Biochemist: Which surface of the target does the binder cover?

Structural biologist: The target is a DUF4253 domain-containing protein from Actinomycetes, possibly just one domain of it. Our binder, a nanobody, covers a patch of strands, the helices beside them and adjoining loops. Every structure and binding effect here is computed rather than measured.

Biochemist: The target sequence is: TPVGRWPCAAAARVARALVAHGTLRRPRVALVPAARSAGIPAAIGWTGTLASGAETEGYDSVLHSWEERFGTRVVALEPDVLHLSVPEPPRTAAQALPVAAEHYAFCPSVVRQGAGSLARYAREWLTGRSLWSFWWE

The starting nanobody, our first reference, is: EVQLVESGGGLVQPGGSLRLSCVGSGRIFTYLSLGWYRQAPGQEPEFLARISFFTRKYYADSVKGRFTISRDLAKSTVYLQMDYLKPEDTAVYYCNAYDFQELTEAWGQGTQVTVSS

Structure prediction before any mutation:
Amino acid sequence: TPVGRWPCAAAARVARALVAHGTLRRPRVALVPAARSAGIPAAIGWTGTLASGAETEGYDSVLHSWEERFGTRVVALEPDVLHLSVPEPPRTAAQALPVAAEHYAFCPSVVRQGAGSLARYAREWLTGRSLWSFWWE
Amino acid sequence: EVQLVESGGGLVQPGGSLRLSCVGSGRIFTYLSLGWYRQAPGQEPEFLARISFFTRKYYADSVKGRFTISRDLAKSTVYLQMDYLKPEDTAVYYCNAYDFQELTEAWGQGTQVTVSS
Repeated sequence: TPVGRWPCAAAARVARALVAHGTLRRPRVALVPAARSAGIPAAIGWTGTLASGAETEGYDSVLHSWEERFGTRVVALEPDVLHLSVPEPPRTAAQALPVAAEHYAFCPSVVRQGAGSLARYAREWLTGRSLWSFWWE
Repeated sequence: EVQLVESGGGLVQPGGSLRLSCVGSGRIFTYLSLGWYRQAPGQEPEFLARISFFTRKYYADSVKGRFTISRDLAKSTVYLQMDYLKPEDTAVYYCNAYDFQELTEAWGQGTQVTVSS
């Protein structure tokens, strides 16, 4: 069975990899009462987007949309970083391009400071990727 | 499958500097999370630094401010610049790559760094 059909299993695999490979320094496990993964940042009062001046209200809607469309799950939060597991990512650059625009609107840093263009981001950072990571500056 | 080869180790006096290189083959570096670890005789391996595929850099507290990780995607190379070296930095240094698409890991064979008078 493809991992993409089991979002919780995919989230667990990505979380283990983030811990094992040094991306998370001194990680801690939190139990969060939320109806769905998309609500976790708001439920714990996460403020990682304040560096960019973004409002947190819109983030719930975007995370909910991605959860429904791609099976995303919040797997880790750092003070200014959000990590999502992605069991069913876009499979082609063409499918990824509109999603890249959504990423840009959500967190411009990943496009501007990362790939440098929406087309490159879609092709190299989104297509087939099981992990989406966002950082605000 | 990524294969990694470290270089740049050697003998250096305390307070000196070294730049380690790790050259990869077989995979496009853009997709990899790249890191450095070290192991001294009789000790457990120690994480030092990592540069994620989205370019964020992470450092162990023991080396923060003295070591700098960087990469050159065109040369498929990740670097570790080590400044203000101390005898405690003596160890075999290993390069590591992790592919979050395939969930696979690769290690180099290591390069010896010795900091001694």

Numbering is sequential along each chain, with no antibody scheme. Is the variant with p.Tyr98Asn and p.Leu103Asn worse at binding than the reference?

Structural biologist: Yes, it is predicted to be worse. In CDR3, Tyr98 rests against target Ala17 and His21, and Leu103 against target Arg13. Small polar amides probably cover that helix poorly, but the variant has no reliable pose to inspect.

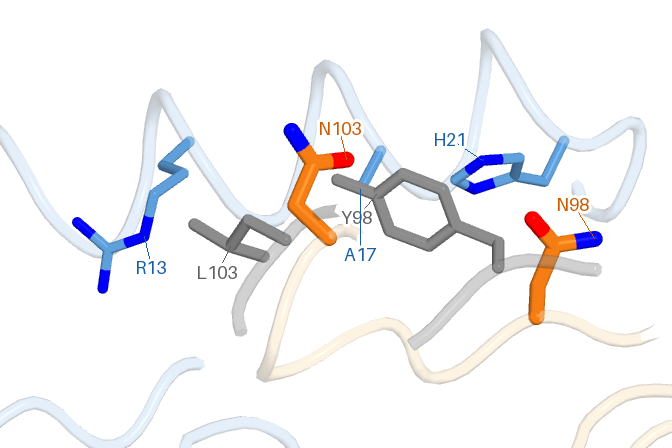
Swaps p.Tyr98Asn and p.Leu103Asn near target Arg13, Ala17 and His21, with old side chains gray, new ones orange and target residues blue. In every panel, a dashed line is a polar contact in that particular model; some don't hold up in repeat predictions, and the text doesn't count them.

Biochemist: Would p.Thr30Tyr, p.Arg56Met and p.Leu103Thr together make a stronger or a weaker candidate?

Structural biologist: Weaker, the predictions suggest, with an uncertain placement. Thr30 in CDR1 has no stable contact, whereas Arg56 in CDR2 forms a salt bridge with target Asp80 and touches Val81. Neutral methionine cannot keep that bridge, though the other swaps may also matter.

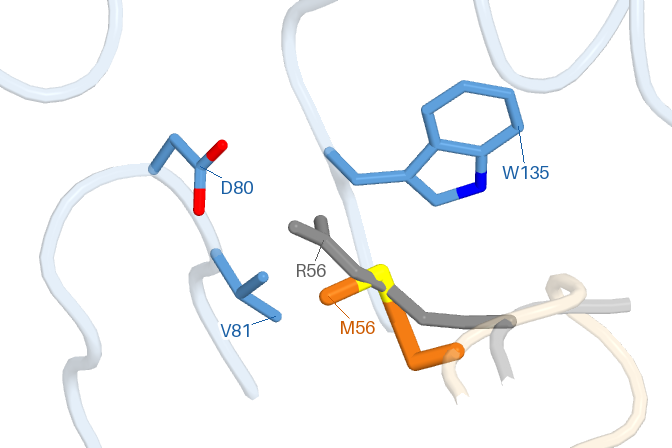
Swap p.Arg56Met with target Asp80, Val81 and Trp135.

Biochemist: Is binding lost with p.Glu105Tyr?

Structural biologist: Yes, predicted binding declines. Glu105 in CDR3 lies against target His21 and hydrogen-bonds to it. A bulky ring may not fit there, though no dependable pose shows this.

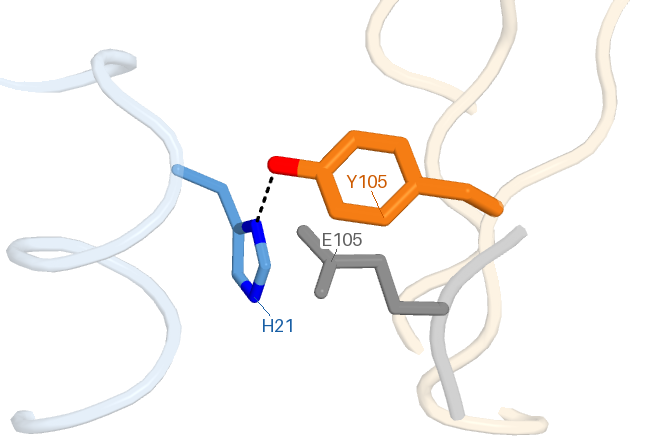
Swap p.Glu105Tyr beside target His21.

Biochemist: Tell me what p.Arg50Asp with p.Gln101Leu does to affinity.

Structural biologist: It lowers predicted affinity and leaves the pose unresolved. Arg50 in CDR2 leans on target His21 and hydrogen-bonds to its backbone, which a short acid is unlikely to reproduce. Gln101 in CDR3 only grazes the target loop from Gly128 to Ser130.

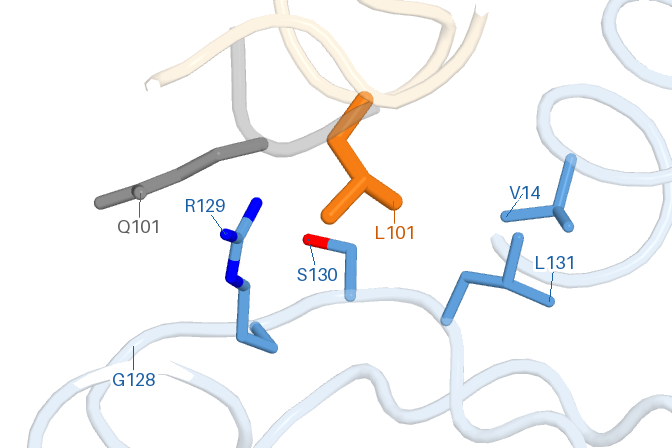
Swap p.Gln101Leu laid onto the reference pose, with target Val14, Gly128, Arg129, Ser130 and Leu131.

Biochemist: Determine whether binding rises after p.Tyr98Gln.

Structural biologist: No, it is predicted to fall, and no convincing pose emerges. This swap stands alone, so I infer that target Ala17 and His21 prefer the broad ring to a flexible amide.

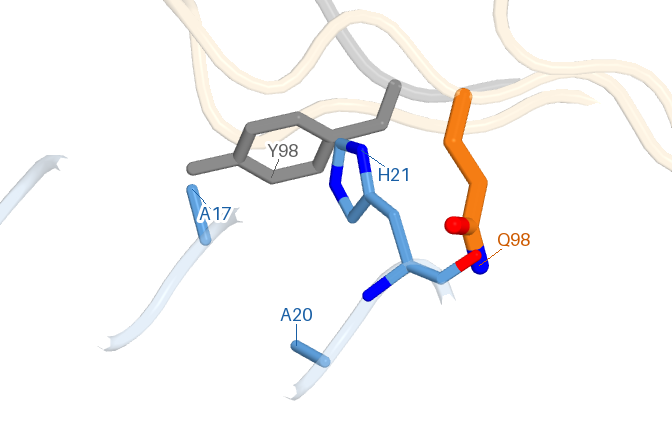
Swap p.Tyr98Gln with target Ala17, Ala20 and His21.

Biochemist: Should p.Ser33Thr, p.Tyr58Gln and p.Tyr98Asp go into affinity maturation?

Structural biologist: No; together they are predicted to undermine binding, and the placement is doubtful. In the reference, CDR1's Ser33 brushes target Thr23 and CDR2's Tyr58 rests on it. Losing the Tyr98 ring could be explanation enough, but the effects cannot be separated.

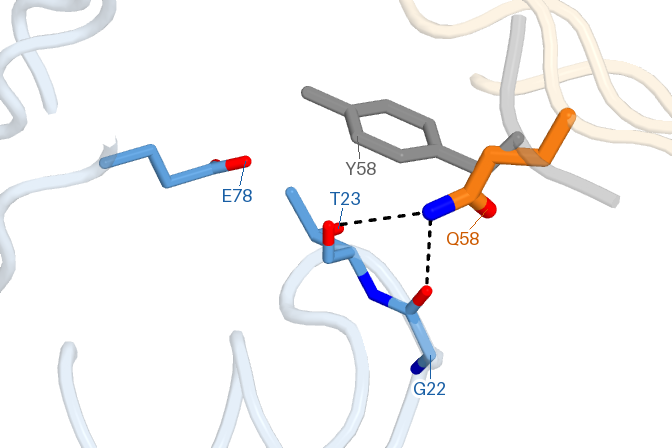
Swap p.Tyr58Gln with target Gly22, Thr23 and Glu78.

Biochemist: Is the variant with p.Tyr59Asn, p.Tyr98Glu and p.Phe100Ser worse than the reference?

Structural biologist: Yes, it is modelled as worse, again without a trustworthy pose. Tyr59 in CDR2 only skims target Arg25, but Phe100 in CDR3 covers target Ala17, Leu18 and Leu131. Replacing both CDR3 rings with polar groups probably leaves that hydrophobic patch poorly covered.

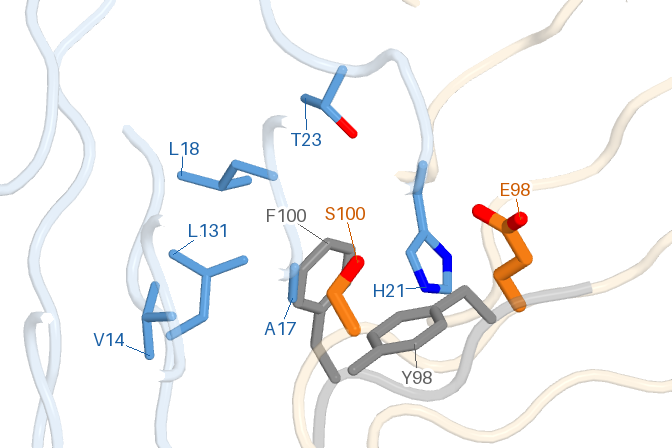
Swaps p.Phe100Ser and p.Tyr98Glu with target Val14, Ala17, Leu18, His21, Thr23 and Leu131.

Biochemist: Would p.Tyr31Thr, p.Ser52Ala and p.Tyr58Asp make a stronger or a weaker candidate?

Structural biologist: Much stronger, by prediction, so this becomes the reference. In CDR1, Tyr31 lies against target Glu124 and Arg129; Thr31 meets Glu124 and Trp125, and its backbone hydrogen-bonds to Arg129. Position 52 in CDR2 goes from no stable contact to brushing target His21 and Thr23, while Asp58 stays on Thr23.

The nanobody shifts: Ile28 reaches target Glu124 and Ser33 bonds to the His21 backbone, although Glu105 loses its hydrogen bond and Phe54 leaves target His83 and Ser133. Smaller side chains may allow closer seating, but no single swap earns the credit.

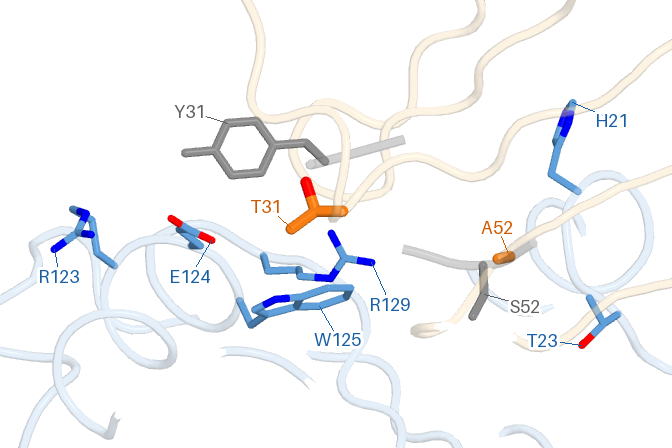
Swaps p.Tyr31Thr and p.Ser52Ala with target His21, Thr23, Arg123, Glu124, Trp125 and Arg129.

Biochemist: Is binding lost with p.Ser33Asn, p.Asp58Gln and p.Phe100Met?

Structural biologist: Yes, predicted binding declines sharply, and the pose moves. Asn33 trades target His21 for a hydrogen bond to Thr23, and Gln58 trades Thr23 for the Gly22 backbone. Met100 keeps the hydrophobic patch but loses phenylalanine's contact with target His21 and the backbone-mediated bonds to Ser130. The new bonds apparently do not compensate.

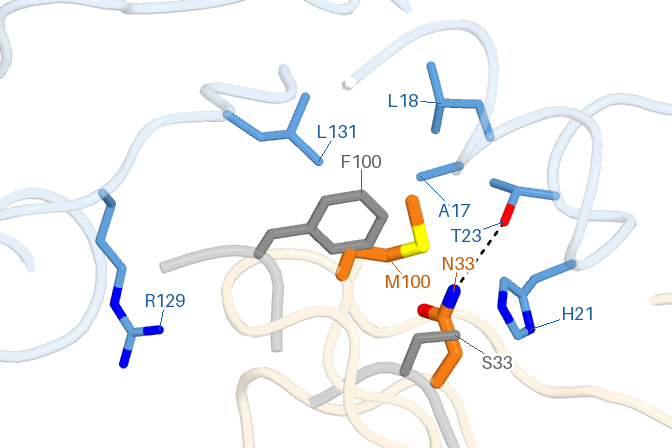
Swaps p.Phe100Met and p.Ser33Asn with target Ala17, Leu18, His21, Thr23, Arg129 and Leu131.

Biochemist: Tell me what p.Glu105Asp does to affinity.

Structural biologist: It lowers predicted affinity greatly. Glu105 touches target His21, and aspartate, one carbon shorter, makes no lasting contact. Asp99 gains a salt bridge to target Arg129, but Thr31 loses its hold on Glu124 and Arg129. Charge is unchanged, so reach seems to matter.

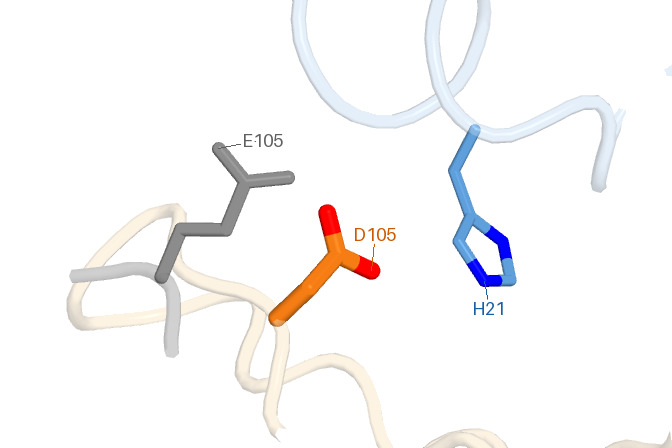
Swap p.Glu105Asp beside target His21.

Biochemist: Determine whether binding rises after p.Phe54Tyr.

Structural biologist: No, it falls in the prediction. Here Phe54 in CDR2 touches target Gly114, while Tyr54 hydrogen-bonds to Thr23 and lies on His83, Ser133 and Trp135. Those gains don't explain the drop. Losses elsewhere might: Thr31, Ser33 and Phe53 give up packing against target Glu124, His21 and Leu18, respectively.

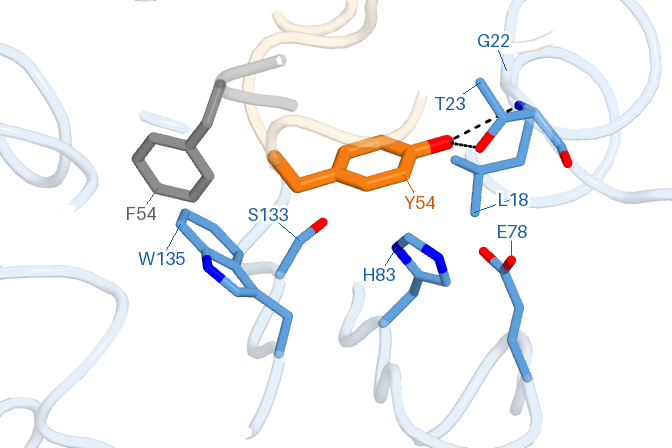
Swap p.Phe54Tyr with target Leu18, Gly22, Thr23, Glu78, His83, Ser133 and Trp135.

Biochemist: Should p.Thr55Gly and p.Glu102Asp go into affinity maturation?

Structural biologist: Yes; the pair is predicted to boost binding and gives us a new reference. Neither original residue has a stable contact. Gly55 in CDR2 just grazes target Gln113 and Trp135, and Asp102 in CDR3 grazes Arg13. The pose shifts, bringing Phe54 onto target Thr23 and His83 and letting Thr30 bond to Glu124, while Ser33 releases His21. Glycine may ease the CDR2 turn, but its effect is not isolated.

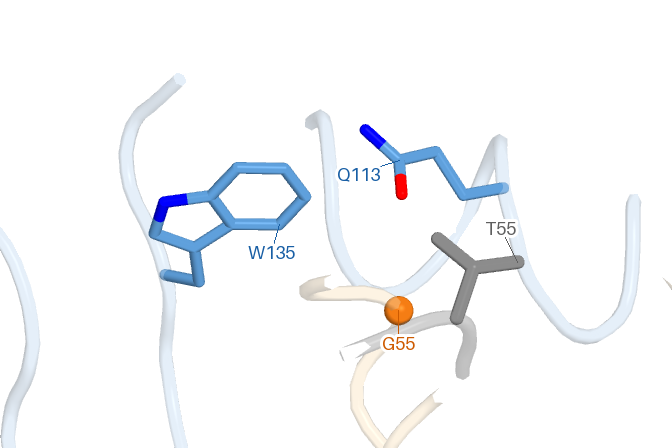
Swap p.Thr55Gly with target Gln113 and Trp135.

Biochemist: Is the variant with p.Arg56Tyr and p.Asp58Gly worse than the reference?

Structural biologist: Yes, it is predicted to be far worse. Arg56 now forms a salt bridge with target Glu78, bonds to the Thr23 backbone and lies along Val81, Trp135 and the like-charged Arg25. Asp58 pairs with that Arg25. In the variant's shifted pose, Tyr56 keeps only Val81 and Gly58 merely brushes Thr23. Losing both salt bridges is the likely cost.

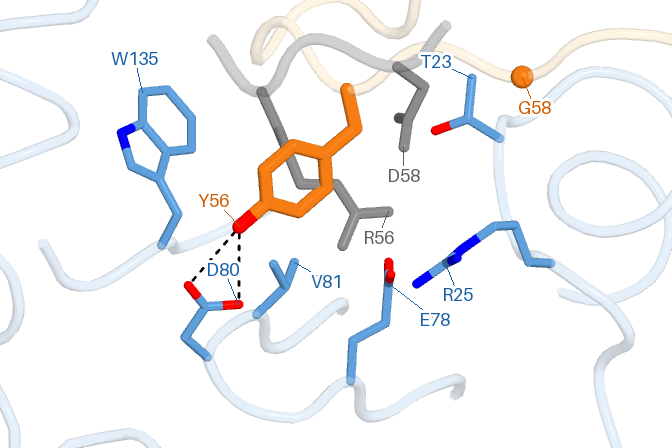
Swaps p.Arg56Tyr and p.Asp58Gly with target Thr23, Arg25, Glu78, Asp80, Val81 and Trp135.

Biochemist: Would p.Phe54Leu with p.Phe100Lys make a stronger or a weaker candidate?

Structural biologist: Far weaker, the modelling suggests, with no credible pose. Phe54 spans target Thr23, Val81, His83, Ser133 and Trp135, and Phe100 covers Ala17, Leu18, His21 and Leu131. Leucine lacks the flat ring, and lysine brings charge to a largely hydrophobic patch. Either could be responsible.

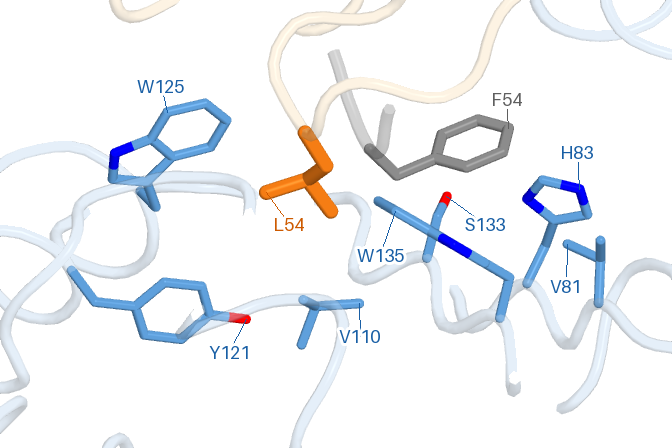
Swap p.Phe54Leu with target Val81, His83, Val110, Tyr121, Trp125, Ser133 and Trp135.

Biochemist: Is binding lost with p.Arg50Ile?

Structural biologist: Yes, predicted binding declines steeply. Arg50 hydrogen-bonds to the backbone of target His21 and Gly22, whereas isoleucine has no side-chain donor and hardly reaches His21. Phe54 and Arg56 also lose some packing on the target strands. Consistent with the earlier aspartate variant, this position seems to need a long hydrogen-bond donor.

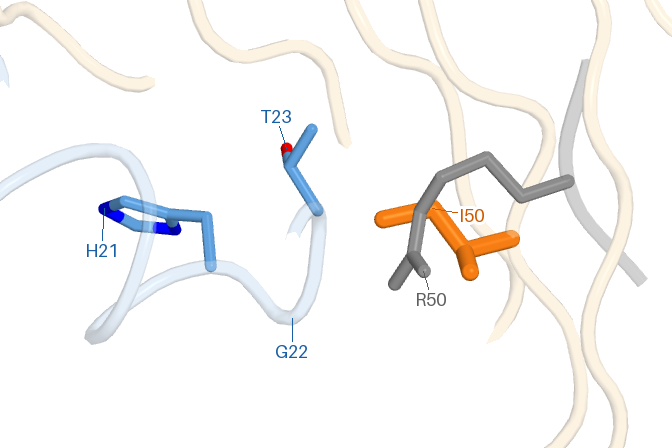
Swap p.Arg50Ile with target His21, Gly22 and Thr23.

Biochemist: Tell me what p.Phe53His does to affinity.

Structural biologist: It raises predicted affinity, so we keep it. His53 in CDR2 retains phenylalanine's packing on target Leu131 and Ser133 and adds a hydrogen bond to Ser133. A polar ring plausibly suits that half-polar spot. Thr30 also exchanges its bond to target Glu124 for one to Trp125, and Thr31 bonds to Arg129.

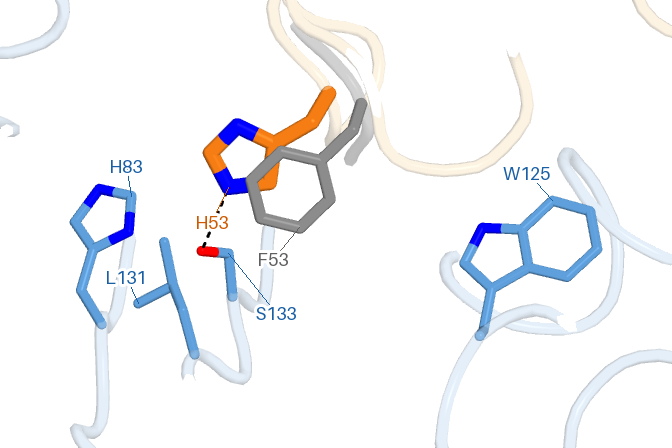
Swap p.Phe53His with target His83, Trp125, Leu131 and Ser133.

Biochemist: Which design comes out best overall?

Structural biologist: That one, carrying p.Tyr31Thr, p.Ser52Ala, p.Phe53His, p.Thr55Gly, p.Tyr58Asp and p.Glu102Asp. It is predicted to bind far better than the start, with a confidently modelled interface.

Its sequence is: EVQLVESGGGLVQPGGSLRLSCVGSGRIFTTLSLGWYRQAPGQEPEFLARIAHFGRKDYADSVKGRFTISRDLAKSTVYLQMDYLKPEDTAVYYCNAYDFQDLTEAWGQGTQVTVSS

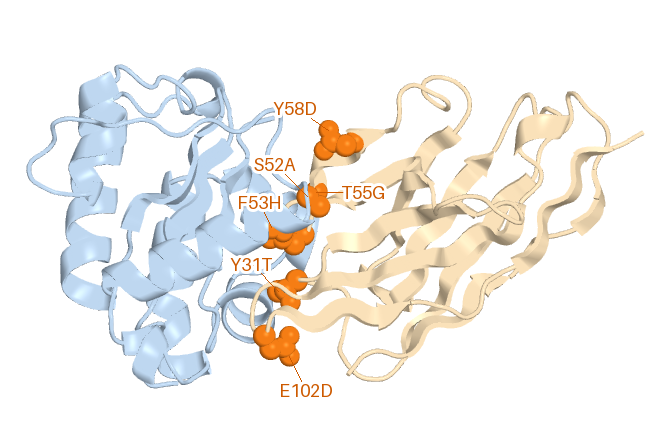
The whole final complex, with the target pale blue, the binder pale orange and side chains that differ from the start as orange spheres.

Biochemist: So what does this target want from a binder?

Structural biologist: The predictions favor aromatic rings at binder positions 98 and 100 over the target helix bearing His21, phenylalanine at 54 across the strands, and histidine at 53 beside target Ser133. They favor Arg50 for the backbone of target His21 and Gly22, with Arg56 and Asp58 opposite target Glu78 and Arg25.

Around that core, the binder's Thr30 and Thr31 meet target Trp125, Gln101 bonds to the Gly128–Ser130 loop, and Leu103 rests on Arg13. Small residues at 31, 52 and 55 look helpful, though each arrives with other swaps.

The predictions argue against amides or acids at 98, a shorter side chain at 50, tyrosine at 54, and stripping the charges from 56 and 58. They also discourage tyrosine or aspartate in place of Glu105, even though it is not among the final contacts.